A tryptophan on a loop, next to a helix bearing both hydrophobic and acidic side chains, marked the binding site on the target, a DUF7661 domain-containing protein from Pseudomonadota.

Target sequence: MQTYRFNVYGHIVVAERHGSGWRAFLPDNDGKRRPADFVIPDWVTEDGLAQYLEDLFHENATPRNGDVTPLD

The first working design was a 77-residue minibinder: SPEEEAEKVRRIKELLLEGVEKMKGVSPDYKAYYVRKIREAKTVQQLRIIATVMEAKKAVSPEFDELIERARAIVAQ

A model of the two together, with the target as the first chain:
Amino acid sequence: MQTYRFNVYGHIVVAERHGSGWRAFLPDNDGKRRPADFVIPDWVTEDGLAQYLEDLFHENATPRNGDVTPLD
Amino acid sequence: SPEEEAEKVRRIKELLLEGVEKMKGVSPDYKAYYVRKIREAKTVQQLRIIATVMEAKKAVSPEFDELIERARAIVAQ
């Protein structure tokens, strides 16, 4: 299973490759994870994940957190 | 080929820029964001991501939907 983690404007997002699709998760306050309330389309490749998340959440950008960065 | 990719990029950009103009319920500042991202894009996949995000923001009109469908057809070529 391919798993990718990103810092999305100060928040951690985990994307996991599941078959032909993606599952997205957010960390919970217990160190566990919960399913995200957004969808990553099946055709997005691994190298397109950061842009997708950046564009989807761009209104959350701040001067201190202006980019989406991979954590792997 | 690189020439074919560049031509697809140009055609998709034209459609998406027109689509931004047709978006409803989106502030001028957010439209400017999309215009900037579209202009900065260098690949068909980058443009496909932008189009998908624009659609997910539920900025719907018949003219916008038509332009997005035409852009998707070019992506699939």
């Amino acid at each position: 299973m391919q798993t990718y983690r990103f810092n999305v404007y100060g928040h951690i997002v985990v994307a996991e490759r599941h078959g032909s699709g993606w599952r997205a998760f957010l960390p919970d306050n217990d160190g566990k994870r919960r399913p995200a309330d957004f969808v990553i389309p099946d055709w997005v490749t691994e190298d397109g994940l950061a842009q997708y998340l950046e564009d989807l959440f761009h209104e959350n950008a701040t001067p201190r957190n202006g980019d989406v960065t991979p954590l792997d | 080929s690189p020439e074919e990719e560049a031509e697809k990029v140009r055609r998709i950009k034209e459609l998406l820029l027109e689509g931004v103009e047709k978006m409803k319920g989106v502030s001028p500042d957010y439209k400017a964001y999309y215009v900037r991202k579209i202009r900065e894009a260098k690949t068909v996949q980058q443009l496909r991501i932008i189009a998908t995000v624009m659609e997910a923001k539920k900025a719907v009109s018949p003219e916008f939907d038509e332009l997005i469908e035409r852009a998707r057809a070019i992506v699939a070529q």

All structures and effects described here came from computation and remain plausible but untested predictions.

The first design combined R48Q and T52I and was predicted to bind far worse. The binder's Arg48 and Thr52, on helix 3, had both rested against the target's Trp43, and without them the binder could not be placed reliably. The fit around the tryptophan may have suffered from either swap, and neither was kept.

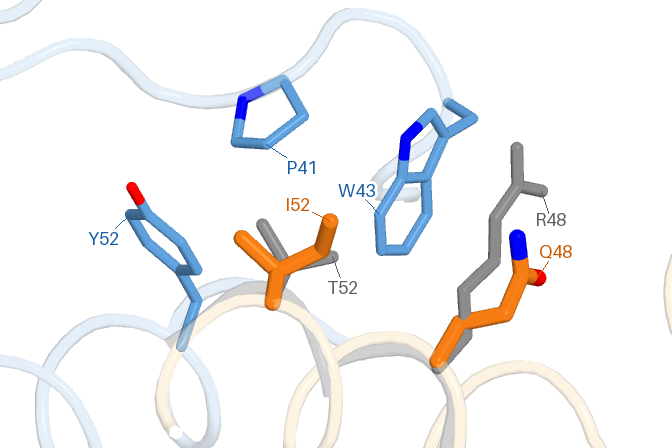
R48Q and T52I near target Pro41, Trp43 and Tyr52, with old side chains in gray, new ones in orange and target residues in blue. Dashes in these pictures mark polar contacts in a single prediction; only those that persist from model to model count as bonds in the text.

V60P was predicted to be helpful and entered the working design. Neither valine nor proline at this binder loop position made a lasting contact with the target, so the contacts did not explain the gain. Proline restricts the backbone and may have steadied the loop.

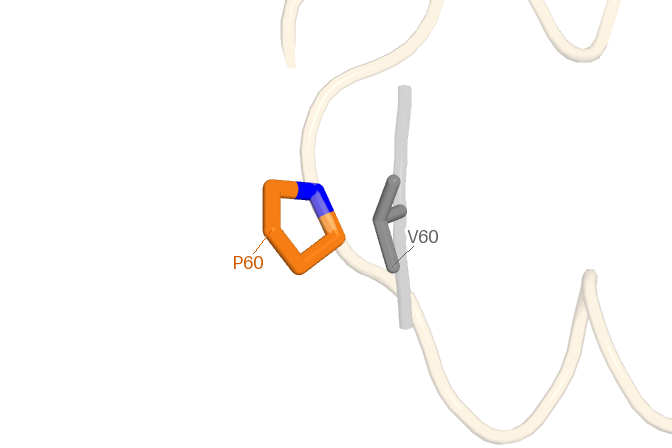
V60P, with no target residue close enough to draw.

With K37N and R48M, predicted binding was greatly reduced. Lys37, on binder helix 2, had formed salt bridges with the target's Glu54 and Asp55, whereas the shorter, neutral asparagine offered only a hydrogen bond to Asp55. Binder Met48 still lay against target Trp43, as arginine had. The lost salt bridges were thus a plausible cause, although the swaps were not tested separately.

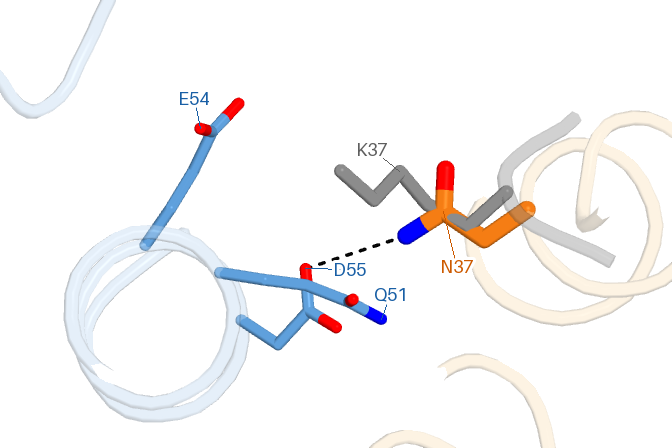
K37N beside target Gln51, Glu54 and Asp55.

Y33F with Q45M was predicted to be harmless but offered no advantage, so the working design stood. On binder helix 2, phenylalanine gave up Tyr33's hydrogen bond to target Asp55 while still pressing against Asp55 and His58. On helix 3, methionine traded Gln45's hydrogen bond and packing with target Thr45 for contact with Trp43. The tyrosine hydroxyl appeared dispensable, at least in this pairing.

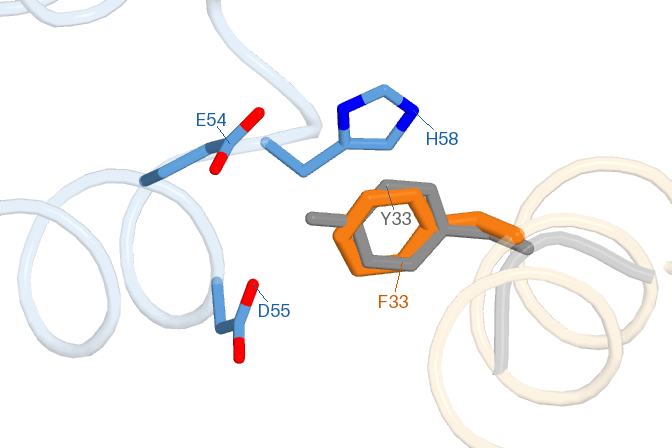
Y33F beside target Glu54, Asp55 and His58.

Y33K was predicted to weaken binding severely. The binder's ring had nestled against target Asp55 and His58, and with lysine no dependable complex emerged. Since phenylalanine had been tolerated, the trouble was probably the loss of a broad, flat surface, which a slender lysine could not supply.

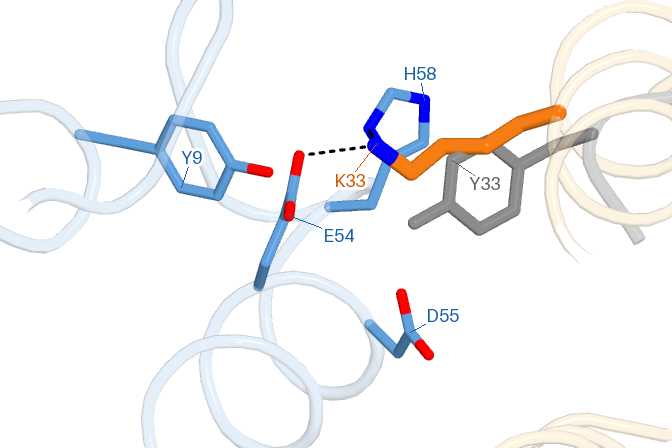
Y33K with target Tyr9, Glu54, Asp55 and His58.

A design carrying K37I and V53M was predicted to bind much worse, and its position on the target was uncertain. Isoleucine could not reproduce the lysine's salt bridges to target Glu54 and Asp55. Methionine may also have been too long for the space that Val53, on binder helix 3, filled among target Tyr52, Asp55 and Leu56.

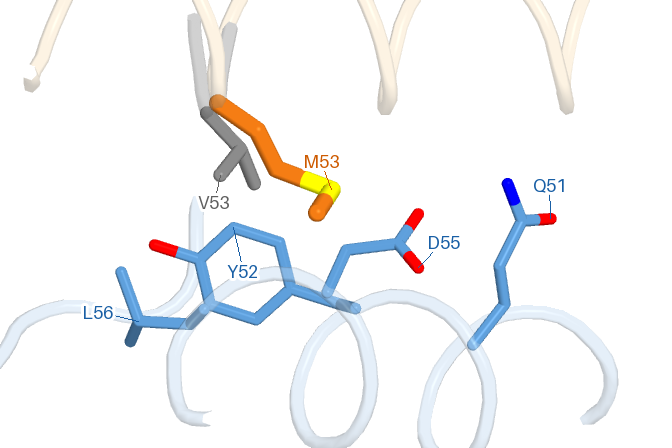
V53M, laid onto the earlier design's pose, among target Gln51, Tyr52, Asp55 and Leu56.

Y33R left predicted binding essentially unchanged and was not adopted. In place of tyrosine's hydrogen bond, arginine formed a salt bridge with target Asp55, and it both touched and hydrogen-bonded to His58. Arginine ends in a flat group, as tyrosine and phenylalanine do, so the contrast with lysine suggested that shape mattered more here than charge.

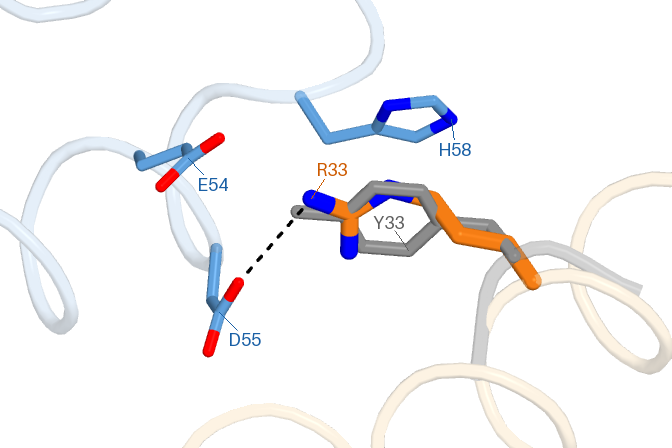
Y33R near target Glu54, Asp55 and His58.

Together, K37Y and Q45N were predicted to be very harmful, leaving no trustworthy binding arrangement. Tyrosine put a bulky neutral ring where the binder's lysine had paired with target Glu54 and Asp55. Asparagine, shorter than glutamine, may also have struggled to reach target Thr45.

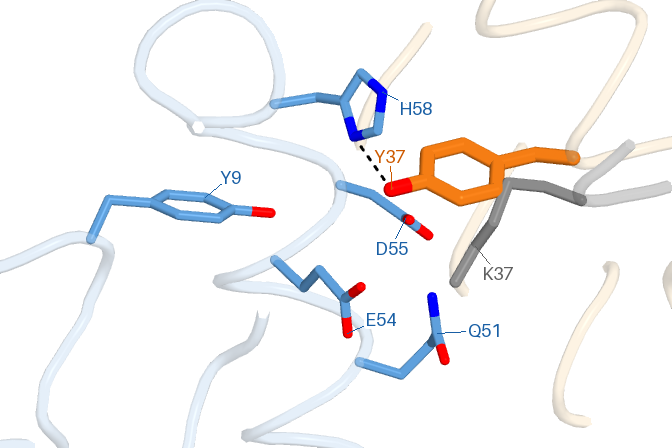
K37Y with target Tyr9, Gln51, Glu54, Asp55 and His58.

Q45E and A56I, both on binder helix 3, were predicted to strengthen binding, and both joined V60P in the working design. Glu45 preserved glutamine's hydrogen bond and packing with target Thr45 and added a hydrogen bond to that residue's backbone. Binder Ile56 reached the target's Leu56, whereas alanine had made no consistent contact. A carboxylate readily accepts hydrogen bonds from backbone amides, and isoleucine can cover hydrophobic surface, so either swap or both could have helped.

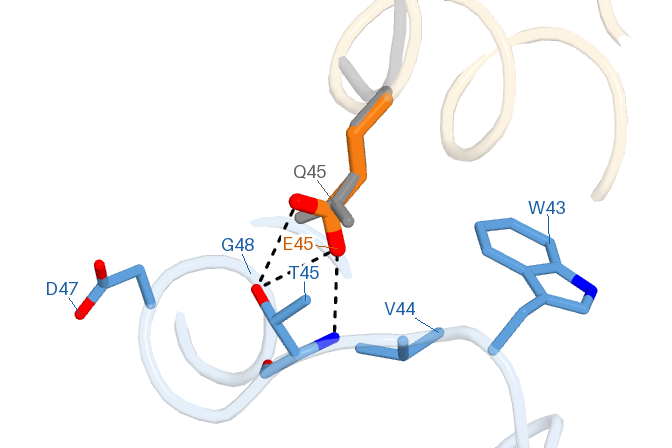
Q45E near target Trp43, Val44, Thr45, Asp47 and Gly48.

Predicted binding improved with E14P and Y34F, and the pair was carried forward. Neither binder position, on helices 1 and 2 respectively, held a steady contact with the target before or after. Elsewhere, binder Tyr30 gained a hydrogen bond to the backbone of target Leu56, and binder Lys57 lost its salt bridge with target Glu59. The binder may have settled a little differently, but the cause of the gain remained unclear.

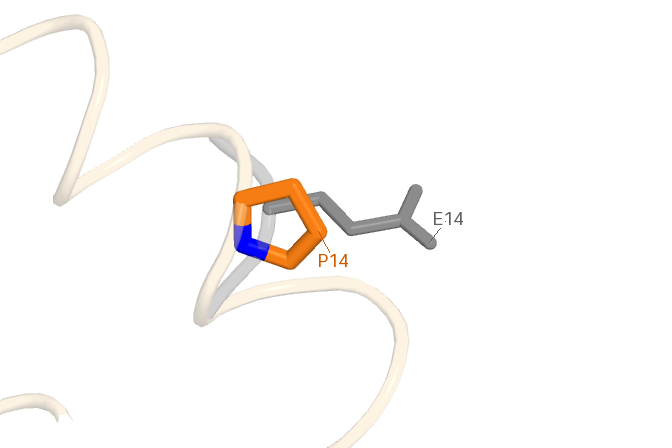
E14P, with no target residue near enough to be shown.

K37T with T52I sharply reduced predicted binding and gave no reliable placement. In the working design, binder Lys37 paired with target Asp55 and binder Thr52 leaned on target Trp43. Every design lacking Lys37 had fared badly, but so had the earlier one containing T52I, so the blame could not be assigned.

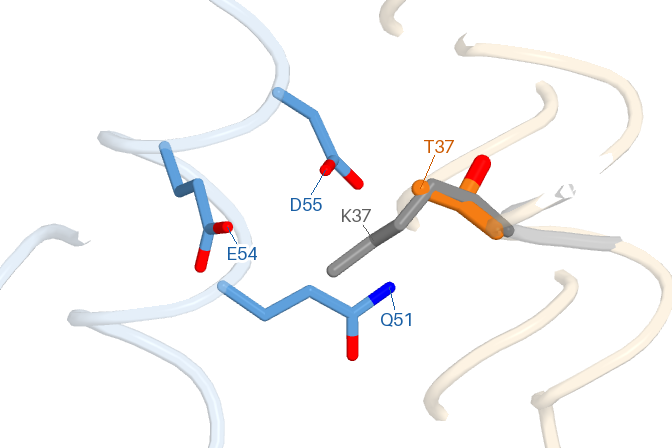
K37T, laid onto the earlier design's pose, beside target Gln51, Glu54 and Asp55.

The single swap I49F was predicted to be highly harmful. Ile49, on binder helix 3, had sat among the target's Trp43, Gly48, Gln51 and Tyr52, and with phenylalanine the model found no convincing complex. Both side chains are hydrophobic, which suggested that this hollow suited a compact, branched shape better than a rigid ring.

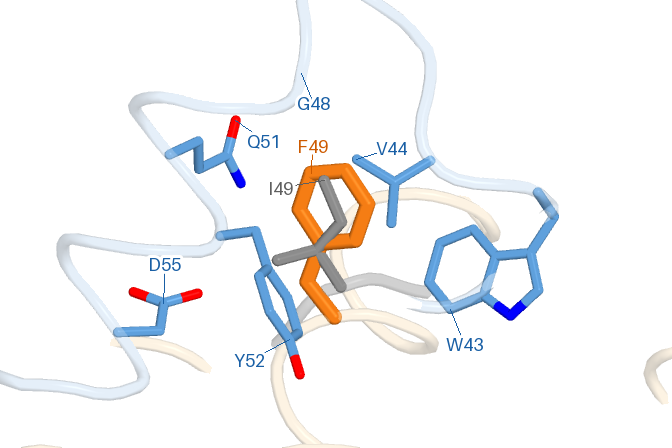
I49F among target Trp43, Val44, Gly48, Gln51, Tyr52 and Asp55.

The design with Y30E and V53K was predicted to bind far worse and could not be positioned with confidence. Tyr30, on binder helix 2, had hydrogen-bonded to the backbone of target Asp55 and Leu56 while resting on His58 and Glu59. Glutamate there may have been repelled by the target's acids. Lysine in place of binder Val53 would probably have pushed a charge against the hydrophobic surfaces of target Tyr52 and Leu56.

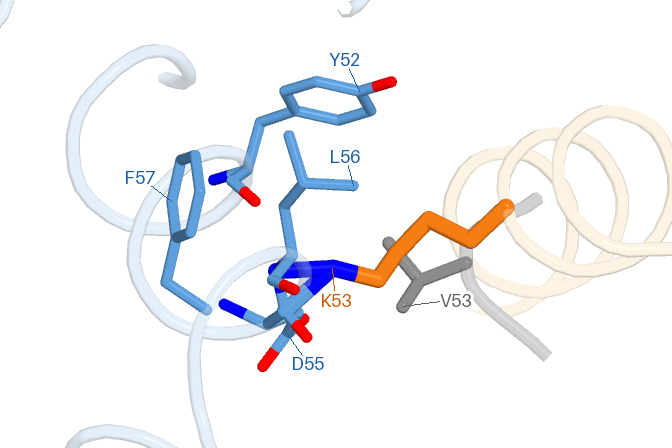
V53K beside target Tyr52, Asp55, Leu56 and Phe57.

Combining Y33R with I56A was predicted to weaken binding greatly. Binder Arg33 formed salt bridges with target Glu54 and Asp55 and still engaged His58, but alanine lost isoleucine's hold on target Leu56. Binder Tyr30 also lost its hydrogen bond to that leucine's backbone, and binder Thr52 came away from target Trp43. Because Y33R alone had been harmless, removing Ile56 was the likelier cause, though that comparison rested on an earlier working design.

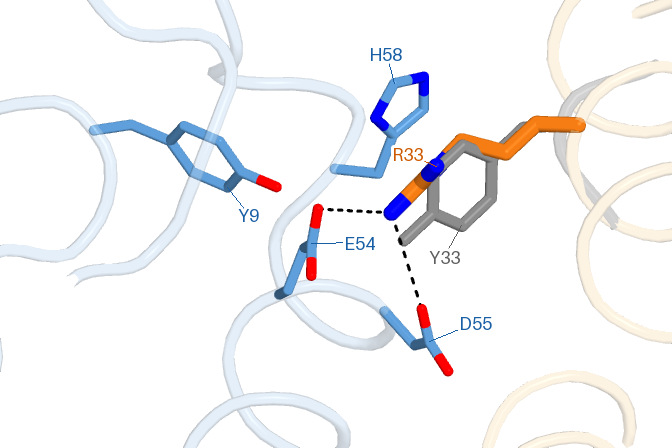
Y33R with target Tyr9, Glu54, Asp55 and His58.

With I49H, predicted binding was much reduced. Histidine touched target Trp43, Val44 and Gly48 but no longer met Gln51 or Tyr52 as isoleucine had. Binder Glu45 also stopped packing against target Thr45, and the backbone hydrogen bond linking binder Gln46 to target Gln51 disappeared. Like phenylalanine, histidine seemed poorly shaped for the hollow, and its polarity may have added to the cost.

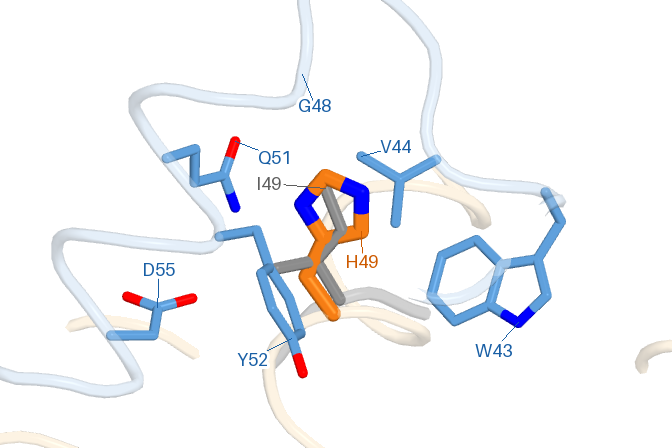
I49H among target Trp43, Val44, Gly48, Gln51, Tyr52 and Asp55.

Y30K with I50R was predicted to be harmful. Binder Lys30 replaced tyrosine's backbone hydrogen bonds and packing with a salt bridge to target Glu59, which binder Lys57 also engaged again. On helix 3, Ile50 had only grazed target Gln51 and Asp55, whereas arginine hydrogen-bonded to the former and formed a salt bridge with the latter. Meanwhile, binder Lys37 lost its bridge to Asp55, and binder Gln46 and Ile49 lost their contacts with Gln51. The new charge pairs apparently did not repay what was given up.

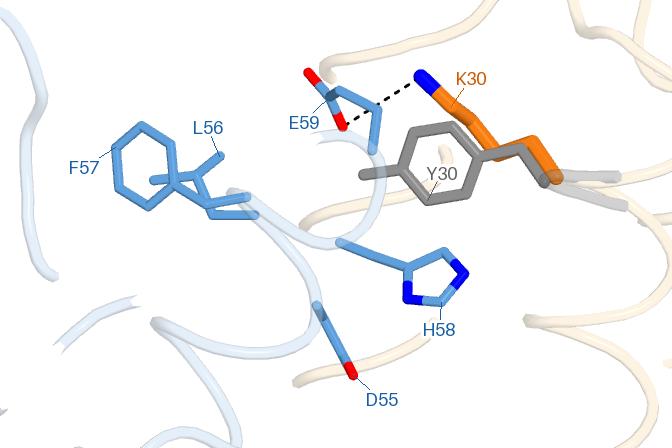
Y30K near target Asp55, Leu56, Phe57, His58 and Glu59.

The best design overall carried E14P, Y34F, Q45E, A56I and V60P. It was predicted to bind far better than the starting design, with a confidently modelled interface.

Final sequence: SPEEEAEKVRRIKPLLLEGVEKMKGVSPDYKAYFVRKIREAKTVEQLRIIATVMEIKKAPSPEFDELIERARAIVAQ

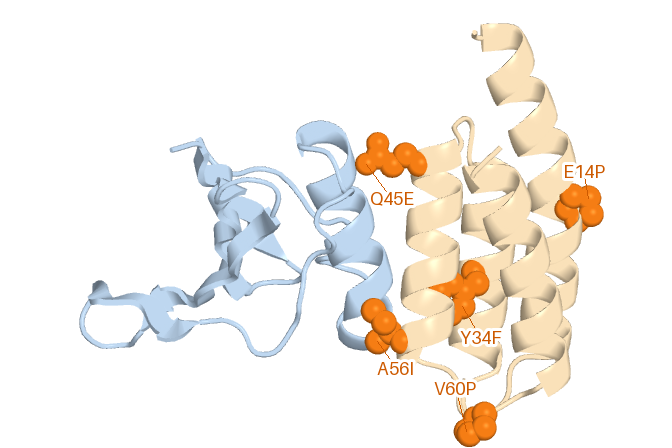
The whole final complex, with the target in pale blue, the binder in pale orange and side chains that differ from the start as orange spheres.

The predictions favored a binder whose helix 3 laid compact, branched hydrophobic side chains along the target: Ile49 between target Trp43 and Tyr52, Val53 against target Tyr52 and Leu56, and Ile56 on that same leucine. Around them, binder Arg48 and Thr52 covered the tryptophan, while binder Glu45, Gln46 and Lys57 made hydrogen bonds with target Thr45, Gln51 and Leu56, respectively. On helix 2, they favored Lys37 facing target Asp55, a flat aromatic or arginine side chain at position 33 against target His58, and Tyr30 reaching the target's backbone. Away from the interface, proline at binder position 60 was preferred to valine.

The clearest things to avoid were rings at binder position 49 and lysine at position 33. Paired swaps also argued, less directly, against replacing Tyr30, Lys37, Arg48 or Thr52, lengthening Val53, or shrinking Ile56. Although the target's helix was acidic, no design that added positive charge opposite it improved predicted binding, and a close fit appeared to matter more.